# Mutating a minibinder against a helix-turn-helix protein

The starting design is an 86-residue helical minibinder set against a helix-turn-helix domain-containing protein from Rhodobacterales. All structures here are computed rather than measured, and each change in binding reflects how a prediction model rates that variant's interface.

Target sequence: MPRSIPNYELYGDLLAGRAPDPIHLEPIRERSSQHDWTIRVHSHRRLAQIFLFRSPDVLFSLGDVQHRTTHPTLLVIHPGIPHGFRFDEDVVGDVLSIRVGEVPRRLYDRFAAFESPTDAVFSKPDTPRFEDIVILFEQLGKTYQRLDSRRVEIMTALVDLITLYLTGNQSSKLSPIPANAADHLGRQDLQAHAFCVLLEENFRQSWAVSDYASHMGLSASHLTRICRGVMDAAPNSLVRQRRVLEAKRLLEYTSLPLSEIAHRSGFRDTTFFNRTFKSFVGVPPNAYRSGLDR

Starting design: SRAKLEERRLDFIENAEDMLRELEKLKEKYGVNSPEARELFRQIKELLEEVENAELTKETLSRLEQKVISLMDKNEEFKKRVKARN

Backbone model:
Amino acid sequence: MPRSIPNYELYGDLLAGRAPDPIHLEPIRERSSQHDWTIRVHSHRRLAQIFLFRSPDVLFSLGDVQHRTTHPTLLVIHPGIPHGFRFDEDVVGDVLSIRVGEVPRRLYDRFAAFESPTDAVFSKPDTPRFEDIVILFEQLGKTYQRLDSRRVEIMTALVDLITLYLTGNQSSKLSPIPANAADHLGRQDLQAHAFCVLLEENFRQSWAVSDYASHMGLSASHLTRICRGVMDAAPNSLVRQRRVLEAKRLLEYTSLPLSEIAHRSGFRDTTFFNRTFKSFVGVPPNAYRSGLDR
Amino acid sequence: SRAKLEERRLDFIENAEDMLRELEKLKEKYGVNSPEARELFRQIKELLEEVENAELTKETLSRLEQKVISLMDKNEEFKKRVKARN
Repeated sequence: MPRSIPNYELYGDLLAGRAPDPIHLEPIRERSSQHDWTIRVHSHRRLAQIFLFRSPDVLFSLGDVQHRTTHPTLLVIHPGIPHGFRFDEDVVGDVLSIRVGEVPRRLYDRFAAFESPTDAVFSKPDTPRFEDIVILFEQLGKTYQRLDSRRVEIMTALVDLITLYLTGNQSSKLSPIPANAADHLGRQDLQAHAFCVLLEENFRQSWAVSDYASHMGLSASHLTRICRGVMDAAPNSLVRQRRVLEAKRLLEYTSLPLSEIAHRSGFRDTTFFNRTFKSFVGVPPNAYRSGLDR
Repeated sequence: SRAKLEERRLDFIENAEDMLRELEKLKEKYGVNSPEARELFRQIKELLEEVENAELTKETLSRLEQKVISLMDKNEEFKKRVKARN
């Protein structure tokens, strides 16, 4: 049987082992009850998601804009788009999670069409074939529960059909929530998201926490408290994680010397690079690279 | 886990080193060499040594975290005062 839902940590699944299935389906009620009915703003670099909300009145953030649904709604989350939710206990729906590097290219290419938050929302009244997509989610549920050697292939085909039904449709316009009504997701969640955007743009630079904070109009200590409260990690730890991910990719795809990989990944000091890489990956960079040749 | 505790220690090291570099930049740019600047530099150096030699426990790292946050606040306030005067 599939394991519990994937971890919503910013980079956690890329630094740790992968789940065995490239496609995961879970009722939203089970996920939200485990997380106190609030899913903090986060993003996944390797994970695409489709949320099907059958119940109305879901509060969510997508990018830096907050929304509230009034009808059953599909929400397509392209990898790396920050998102968050507030549910009530009556929420009905499912979340489909897809490891984009482990599915056929054509499916990944279809998710590229939804990379803008304004293109990611499909409300029932505005979406042709919405009920057909609901039926396909029901089939995903049945297939996901079965011990079938072709389970992954069948689920991939069902997702392919869902994305085909969505292709070419215009995203629904939802009413943005006035700033005063946006307290459900919390100001700190939005500040954490803004930091993540700035981090992705600047992790290769020699920026200190104070540089990130200054660009956000915050003190370094204030930014630190936000990141620890929202993401359970210090801002520099998140930067180091992103730098290590870059280094892993350079180790896998190039023959560059370790000092050059450290520099290109944003590290000033090879010794600090080695310690940091080992703390996150479990082995030093040279051992990691040697293990790839096996 | 021990890996998470080591990661917290690396974070404190990086923050302390960044603060020292910021003070060096203030000295270079504005000529700052006051007793306050020297004392802040000393406190951050002392913190860095304490972090490098610390026993990796949640209790020890939580205590050190409070010191890191306190010095970050002091360093930011000092930097603001220097820039306001120049």

Below, residues numbered up to 86 are the binder's, and those above 200 are the target's.

Binder helix 1 lies along an arginine-rich surface. Its Glu7, Asp11 and Glu14 form salt bridges with target Arg240, Leu10 rests against Phe272 and Arg275, and Asn15 hydrogen-bonds to Asn236. From helix 2, Glu52 pairs with Arg275. On helix 3, Glu65 pairs with Arg228 and Asp73 hydrogen-bonds to Ser221. Each round mutates the running best, initially this design.

## Round 1: L10I, E14P, E22M

Problem: On helix 1, Leu10 touches Phe272 and Arg275, Glu14 pairs with Arg240 and Arg243, and Glu22 hydrogen-bonds to Ser210. How do isoleucine, proline and methionine fare in their places?

Solution: The variant is a far poorer predicted binder and is dropped. It cannot be placed reliably on the target. Proline is a likely culprit, since it disrupts helices and removes an acid here, but its effect is not isolated.

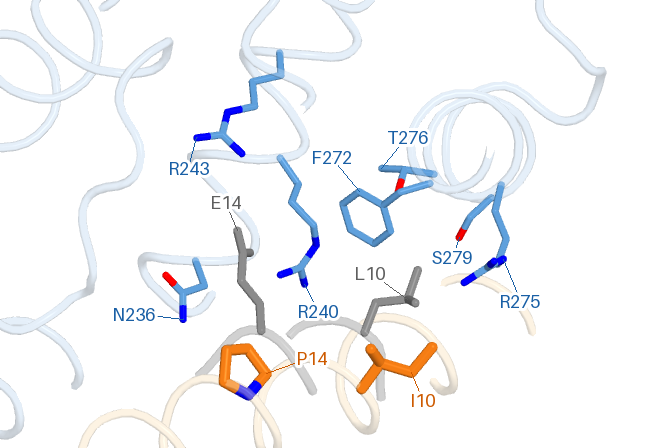
E14P and L10I near Arg240, Arg243 and Phe272, with old side chains gray, new ones orange and target residues blue. The close-ups each come from a single predicted structure, whose polar contacts are dashed; some don't hold up in repeat predictions, and the text doesn't count them.

## Round 2: I69L

Problem: Ile69, on helix 3, has no consistent contact with the target. Does its isomer leucine behave differently?

Solution: Yes, I69L gives a better predicted binder and becomes the running best. Leu69 settles against Ser221 and Thr224, probably because branching farther from the backbone suits this patch. Elsewhere, Asp11 gains a hydrogen bond to the Ser237 backbone and Met72 meets Val209, while Leu10 leaves Phe272.

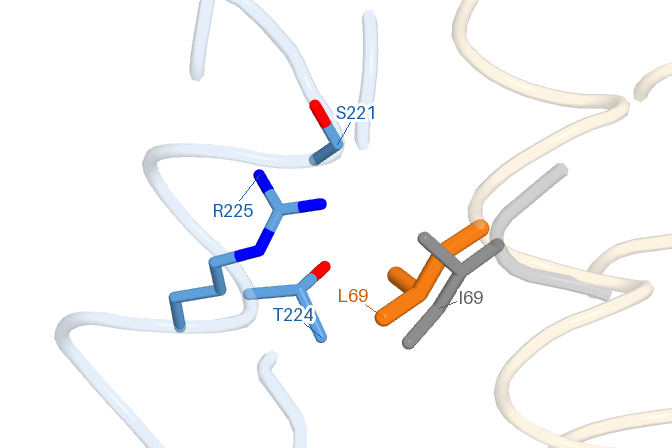
I69L beside target Ser221, Thr224 and Arg225.

## Round 3: N15S

Problem: Asn15, on helix 1, hydrogen-bonds to Asn236. What happens with the smaller serine?

Solution: The result is a poorer predicted binder, so asparagine stays. Ser15 still bonds to Asn236, though Met72 loses Val209. Perhaps the shorter side chain makes that bond with less favorable geometry.

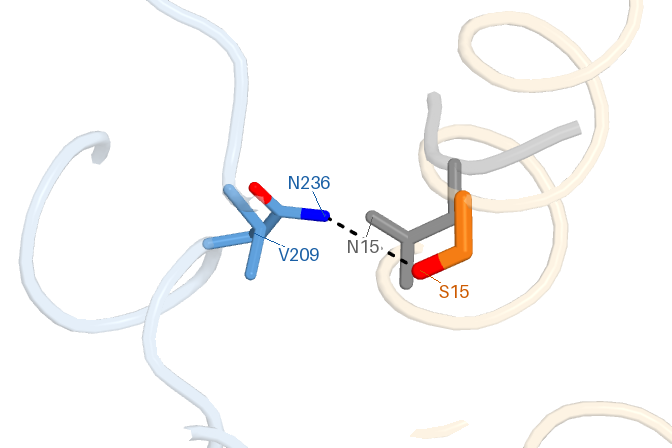
N15S with target Val209 and Asn236.

## Round 4: E7D

Problem: Glu7, on helix 1, hydrogen-bonds to Ser237, pairs with Arg240 and leans on Phe280. What does shortening it to aspartate do?

Solution: Predicted binding is about the same, and the running best stands. Asp7 keeps these contacts and adds a backbone hydrogen bond with Arg240, suggesting that either acid fits.

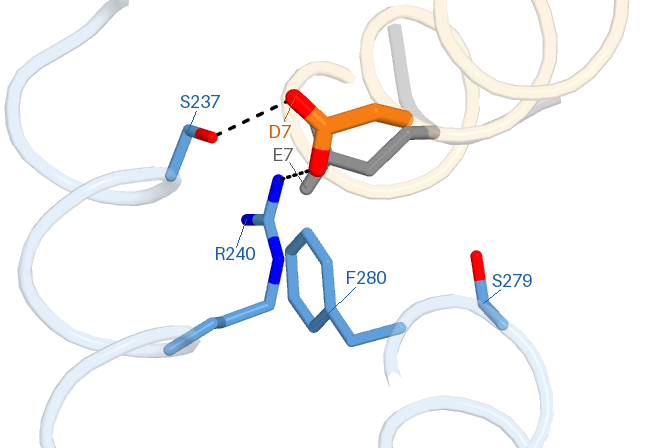
E7D among target Ser237, Arg240 and Phe280.

## Round 5: L10M, R21M, E22Q

Problem: Along helix 1, Leu10 touches Arg275, Arg21 lies against the like-charged Arg268, and Glu22 bonds to Ser210. What comes of two methionines and a glutamine?

Solution: They make a poorer predicted binder and are not kept. Met10 contacts Arg240 and Phe272, Glu14 loses Phe272, and Gln22 retains Ser210. Met21 has no lasting contact, so lost packing against Arg268 may outweigh any relief from repulsion, though the mutations cannot be separated.

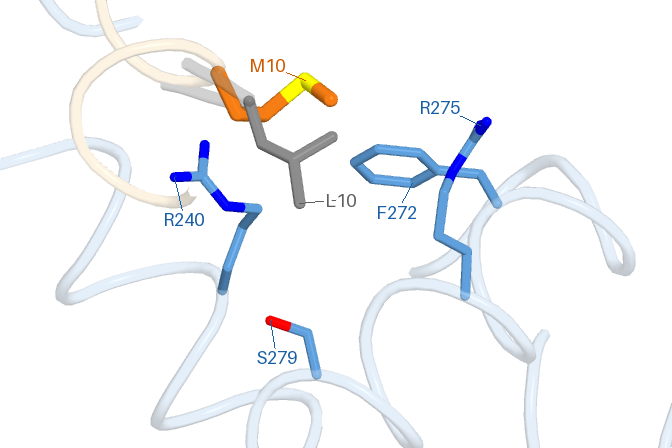
L10M near target Arg240, Phe272 and Arg275.

## Round 6: L10E, E65K, L69A

Problem: Leu10 touches Arg275, while on helix 3 Glu65 pairs with Arg228 and Leu69 meets Ser221 and Thr224. How does the design respond to glutamate, lysine and alanine, respectively?

Solution: It becomes a far poorer predicted binder, with no dependable placement, and the running best is unchanged. Lysine could repel Arg228, alanine offers less packing surface, and glutamate puts charge at a nonpolar position. Any of these may contribute.

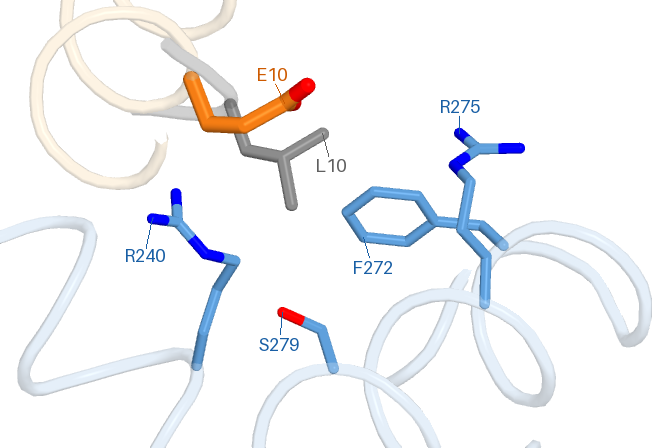
L10E with target Arg240, Phe272 and Arg275.

## Round 7: L10I, N15A, E22A

Problem: Leu10 contacts Arg275, and Asn15 and Glu22 hydrogen-bond to Asn236 and Ser210. What if they become isoleucine and two alanines?

Solution: This variant is a poorer predicted binder and is set aside. Ile10 rests on Arg240, Ala15 only grazes Asn236, and Ala22 has no stable partner. Alanine's side chain cannot hydrogen-bond, which plausibly explains part of the decline.

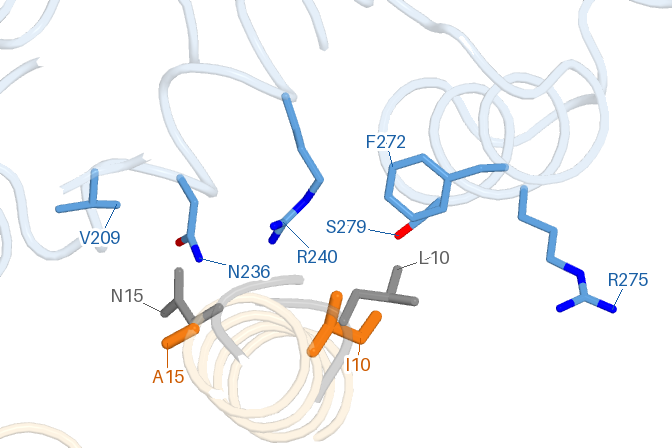
L10I and N15A near target Asn236, Arg240 and Arg275.

## Round 8: R21Y

Problem: Arg21 lies against Arg268, bringing two positive charges together. How does an uncharged tyrosine compare?

Solution: R21Y yields a far poorer predicted binder, so arginine remains. Tyr21 still contacts Arg268, while Glu22 now sits near the like-charged Asp211. That repulsion may matter, but the contacts do not readily explain so large a loss.

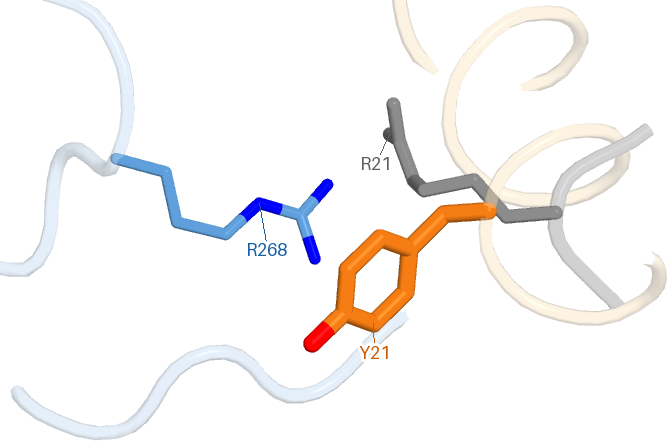
R21Y beside target Arg268.

## Round 9: L10G, D11Q, E14T

Problem: Leu10 touches Arg275, and Asp11 and Glu14 both pair with Arg240, with Glu14 also meeting Asn236 and Phe272. What follows from glycine, glutamine and threonine at these positions?

Solution: A far poorer predicted binder results, and it is discarded. Its position on the target is uncertain. Removing two acids probably weakens attraction to Arg240, and glycine may loosen helix 1.

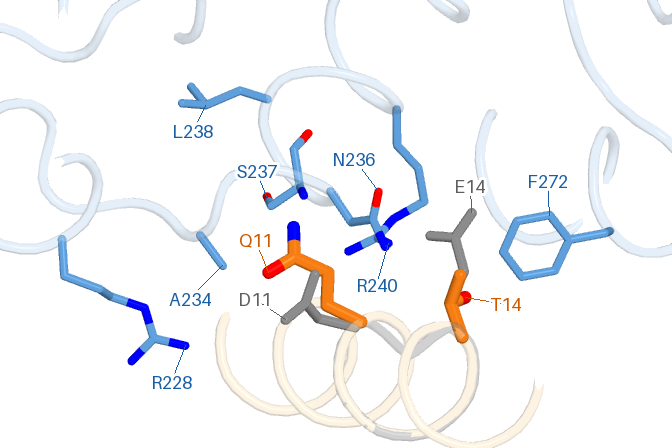
D11Q and E14T, overlaid on the earlier design's pose, near target Asn236, Ser237, Arg240 and Phe272.

## Round 10: E14R, L69I, E76K

Problem: Glu14 pairs with Arg240, Leu69 meets Ser221 and Thr224, and Glu76, on helix 3, skims Ser210. What is the effect of making both acids basic and restoring Ile69?

Solution: The running best stays, as this is a far poorer predicted binder with no trustworthy pose. Arg14 would likely repel Arg240 and Arg243, and L69I reverses round 2, but each mutation's share is unknown.

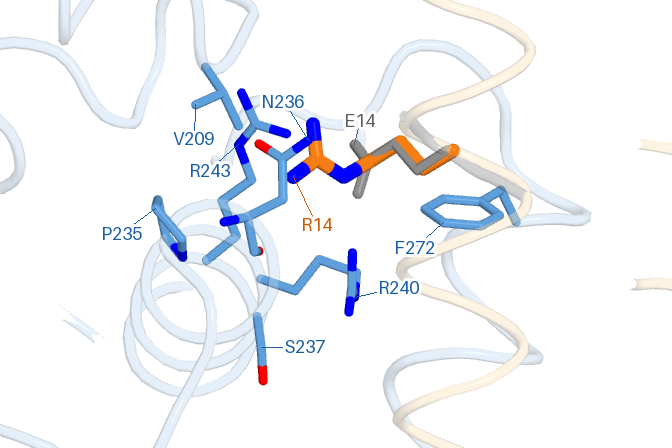
E14R, overlaid on the earlier design's pose, near target Arg240, Arg243 and Phe272.

## Round 11: L10D

Problem: Leu10 rests against the positively charged Arg275. How does a negatively charged aspartate do here?

Solution: L10D is a poorer predicted binder and is not adopted. Asp10 forms no salt bridge and merely brushes Arg240 and Ser279. Asp11 loses its bonds to Ser237 and Arg240, and Glu14 leaves Phe272. The position seems to need nonpolar bulk more than charge.

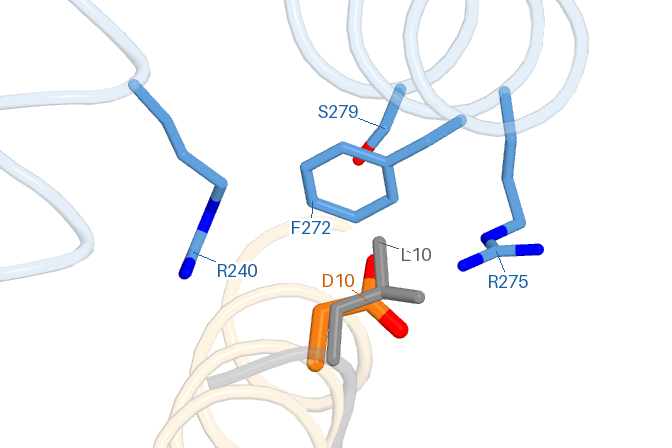
L10D among target Arg240, Phe272, Arg275 and Ser279.

## Round 12: E7F, L10Q, D18E

Problem: On helix 1, Glu7 engages Ser237, Arg240 and Phe280, Leu10 touches Arg275, and Asp18 touches Ala208 in a target loop. What do phenylalanine, glutamine and glutamate bring?

Solution: Together they give a poorer predicted binder, which is dropped. Phe7 lies against Ser279 and Phe280 without the old polar bonds, Gln10 makes only faint contact, and Glu18 keeps Ala208. The losses at positions 7 and 10 are plausible causes.

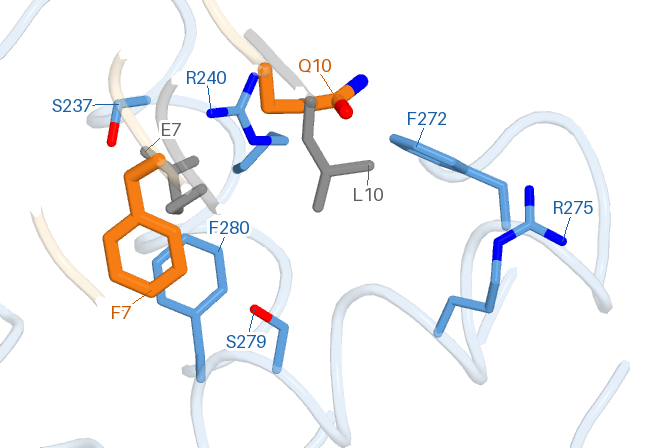
E7F and L10Q near target Arg240, Phe272, Ser279 and Phe280.

## Round 13: E7D, R8Q, A37Y

Problem: Glu7 engages Ser237, Arg240 and Phe280, neighboring Arg8 sits near Arg228, and Ala37, on helix 2, has no regular target contact. Where do aspartate, glutamine and tyrosine leave the design?

Solution: It is a better predicted binder, and all three mutations enter the running best. Asp7 behaves as in round 4, Gln8 lightly touches Arg228, and Tyr37 stays off the interface. Since E7D alone makes little difference, relief of repulsion at position 8 is a reasonable explanation, though A37Y or the combination could contribute.

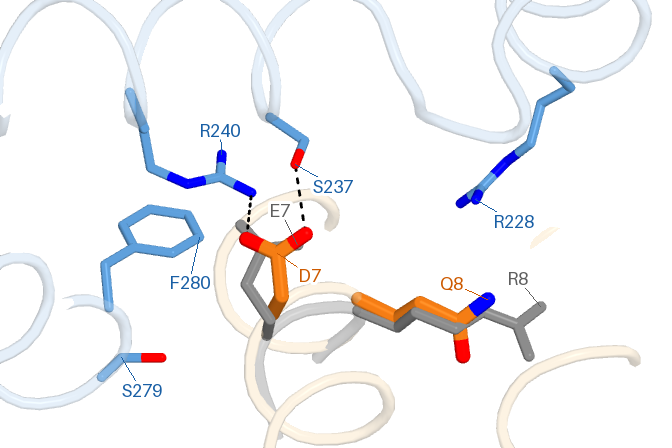
E7D and R8Q with target Arg228, Ser237, Arg240 and Phe280.

## Round 14: R81K

Problem: Arg81, on helix 3, has no persistent target contact. Does a switch to lysine matter?

Solution: The variant is a comparable predicted binder and is not carried forward. Lys81 also lacks a target partner, so the interface probably senses little of this charge-preserving swap.

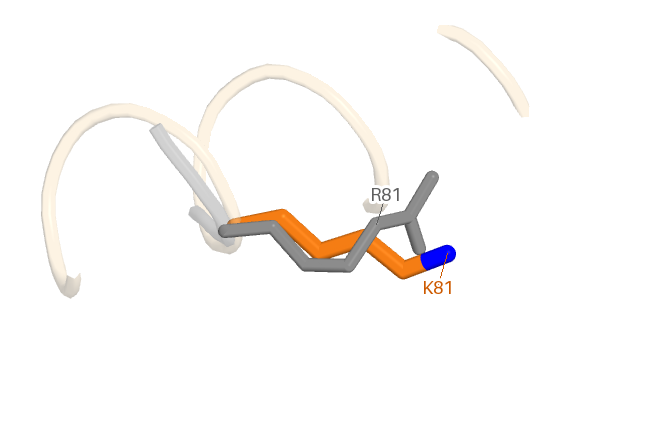
R81K, with no target residue close enough to draw.

## Round 15: L10M, E59A, Q66E

Problem: Leu10 now touches both Phe272 and Arg275, while Glu59 and Gln66, on helix 3, have no settled target contacts. How do methionine, alanine and glutamate compare?

Solution: Predicted binding hardly moves, and the running best holds. Met10 meets Arg240 and Phe272, Ala59 remains uninvolved, and Glu66 grazes Arg225. New packing by Leu69 and Met72 may offset salt bridges lost by Glu6, Asp11 and Glu14.

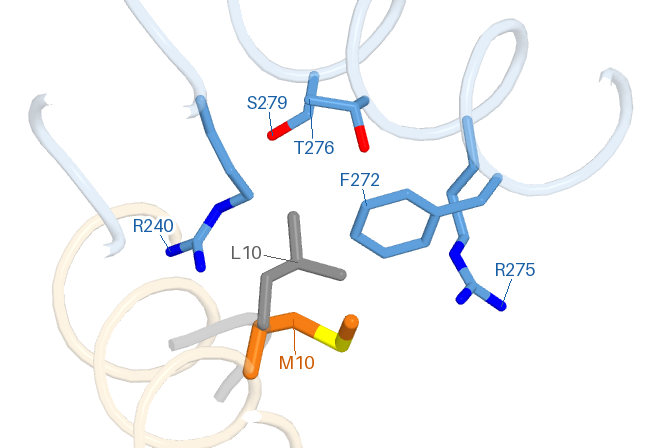
L10M beside target Arg240, Phe272 and Arg275.

## Round 16: D7M, D18N, E52Q

Problem: Asp7 engages Ser237, Arg240 and Phe280, Asp18 touches Ala208, and Glu52 pairs with Arg275. What happens when methionine, asparagine and glutamine replace these acids?

Solution: The outcome is a far poorer predicted binder, so the acids stay. Met7 keeps only Phe280, Asn18 skims Ala208 and Arg268, and Gln52 loses Arg275, as do Glu6 and Leu10. Less negative charge facing a basic surface is the likely reason.

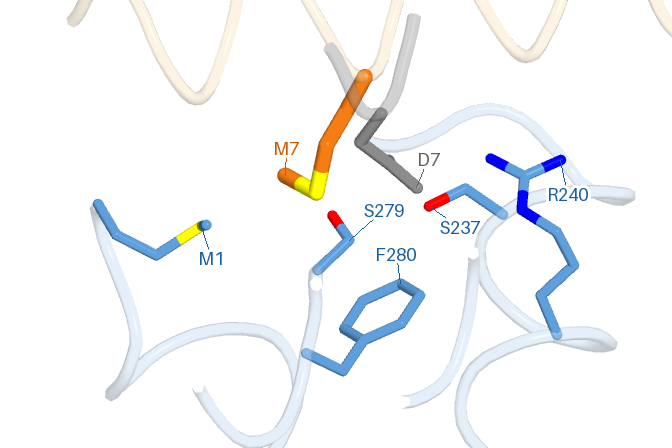
D7M near target Ser237, Arg240 and Phe280.

## Round 17: N15S

Problem: Asn15 still hydrogen-bonds to Asn236. How does serine fare with E7D, R8Q and A37Y present?

Solution: Again it makes a poorer predicted binder and is rejected. Ser15 keeps the bond, but this time Asp11 loses its salt bridge to Arg240. The repeat suggests that asparagine's size or shape matters, though the contacts offer no single explanation.

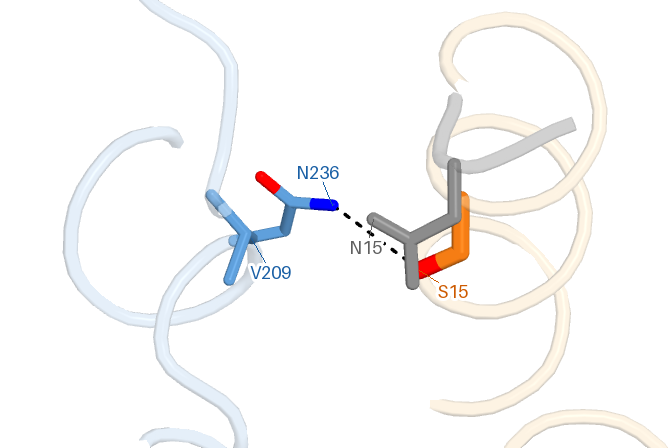
N15S beside target Val209 and Asn236.

## What this target wants from a binder

The overall best carries E7D, R8Q, A37Y and I69L. It is a far better predicted binder than the start, with a confidently modelled interface.

Final design: SRAKLEDQRLDFIENAEDMLRELEKLKEKYGVNSPEYRELFRQIKELLEEVENAELTKETLSRLEQKVLSLMDKNEEFKKRVKARN

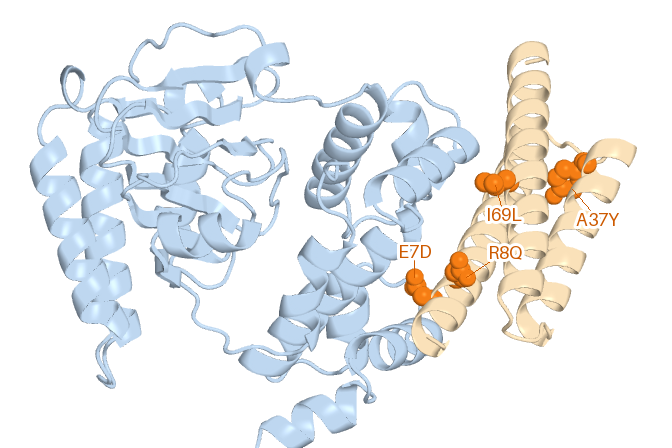
The final complex, with the target pale blue, the binder pale orange and side chains that differ from the start as orange spheres.

The predictions favor an acidic face on helix 1: either acid at position 7, together with Asp11 and Glu14, around target Arg240. Glu6 and Glu52 add pairing with Arg275, and Glu65 with Arg228. A neutral residue at position 8 may suit Arg228 better than arginine does. Most of this evidence comes from combined mutations.

They also favor well-fitted side chains: leucine over isoleucine at 69 against Ser221 and Thr224, asparagine over serine at 15 opposite Asn236, and leucine at 10 by Phe272 and Arg275, where methionine is tolerated in one combination.

The predictions argue against removing or reversing the interface acids, placing aspartate at 10 and, probably, putting proline or glycine in helix 1. They also favor arginine over tyrosine at 21 despite nearby Arg268, so removing a like-charge pair does not always improve modelled binding.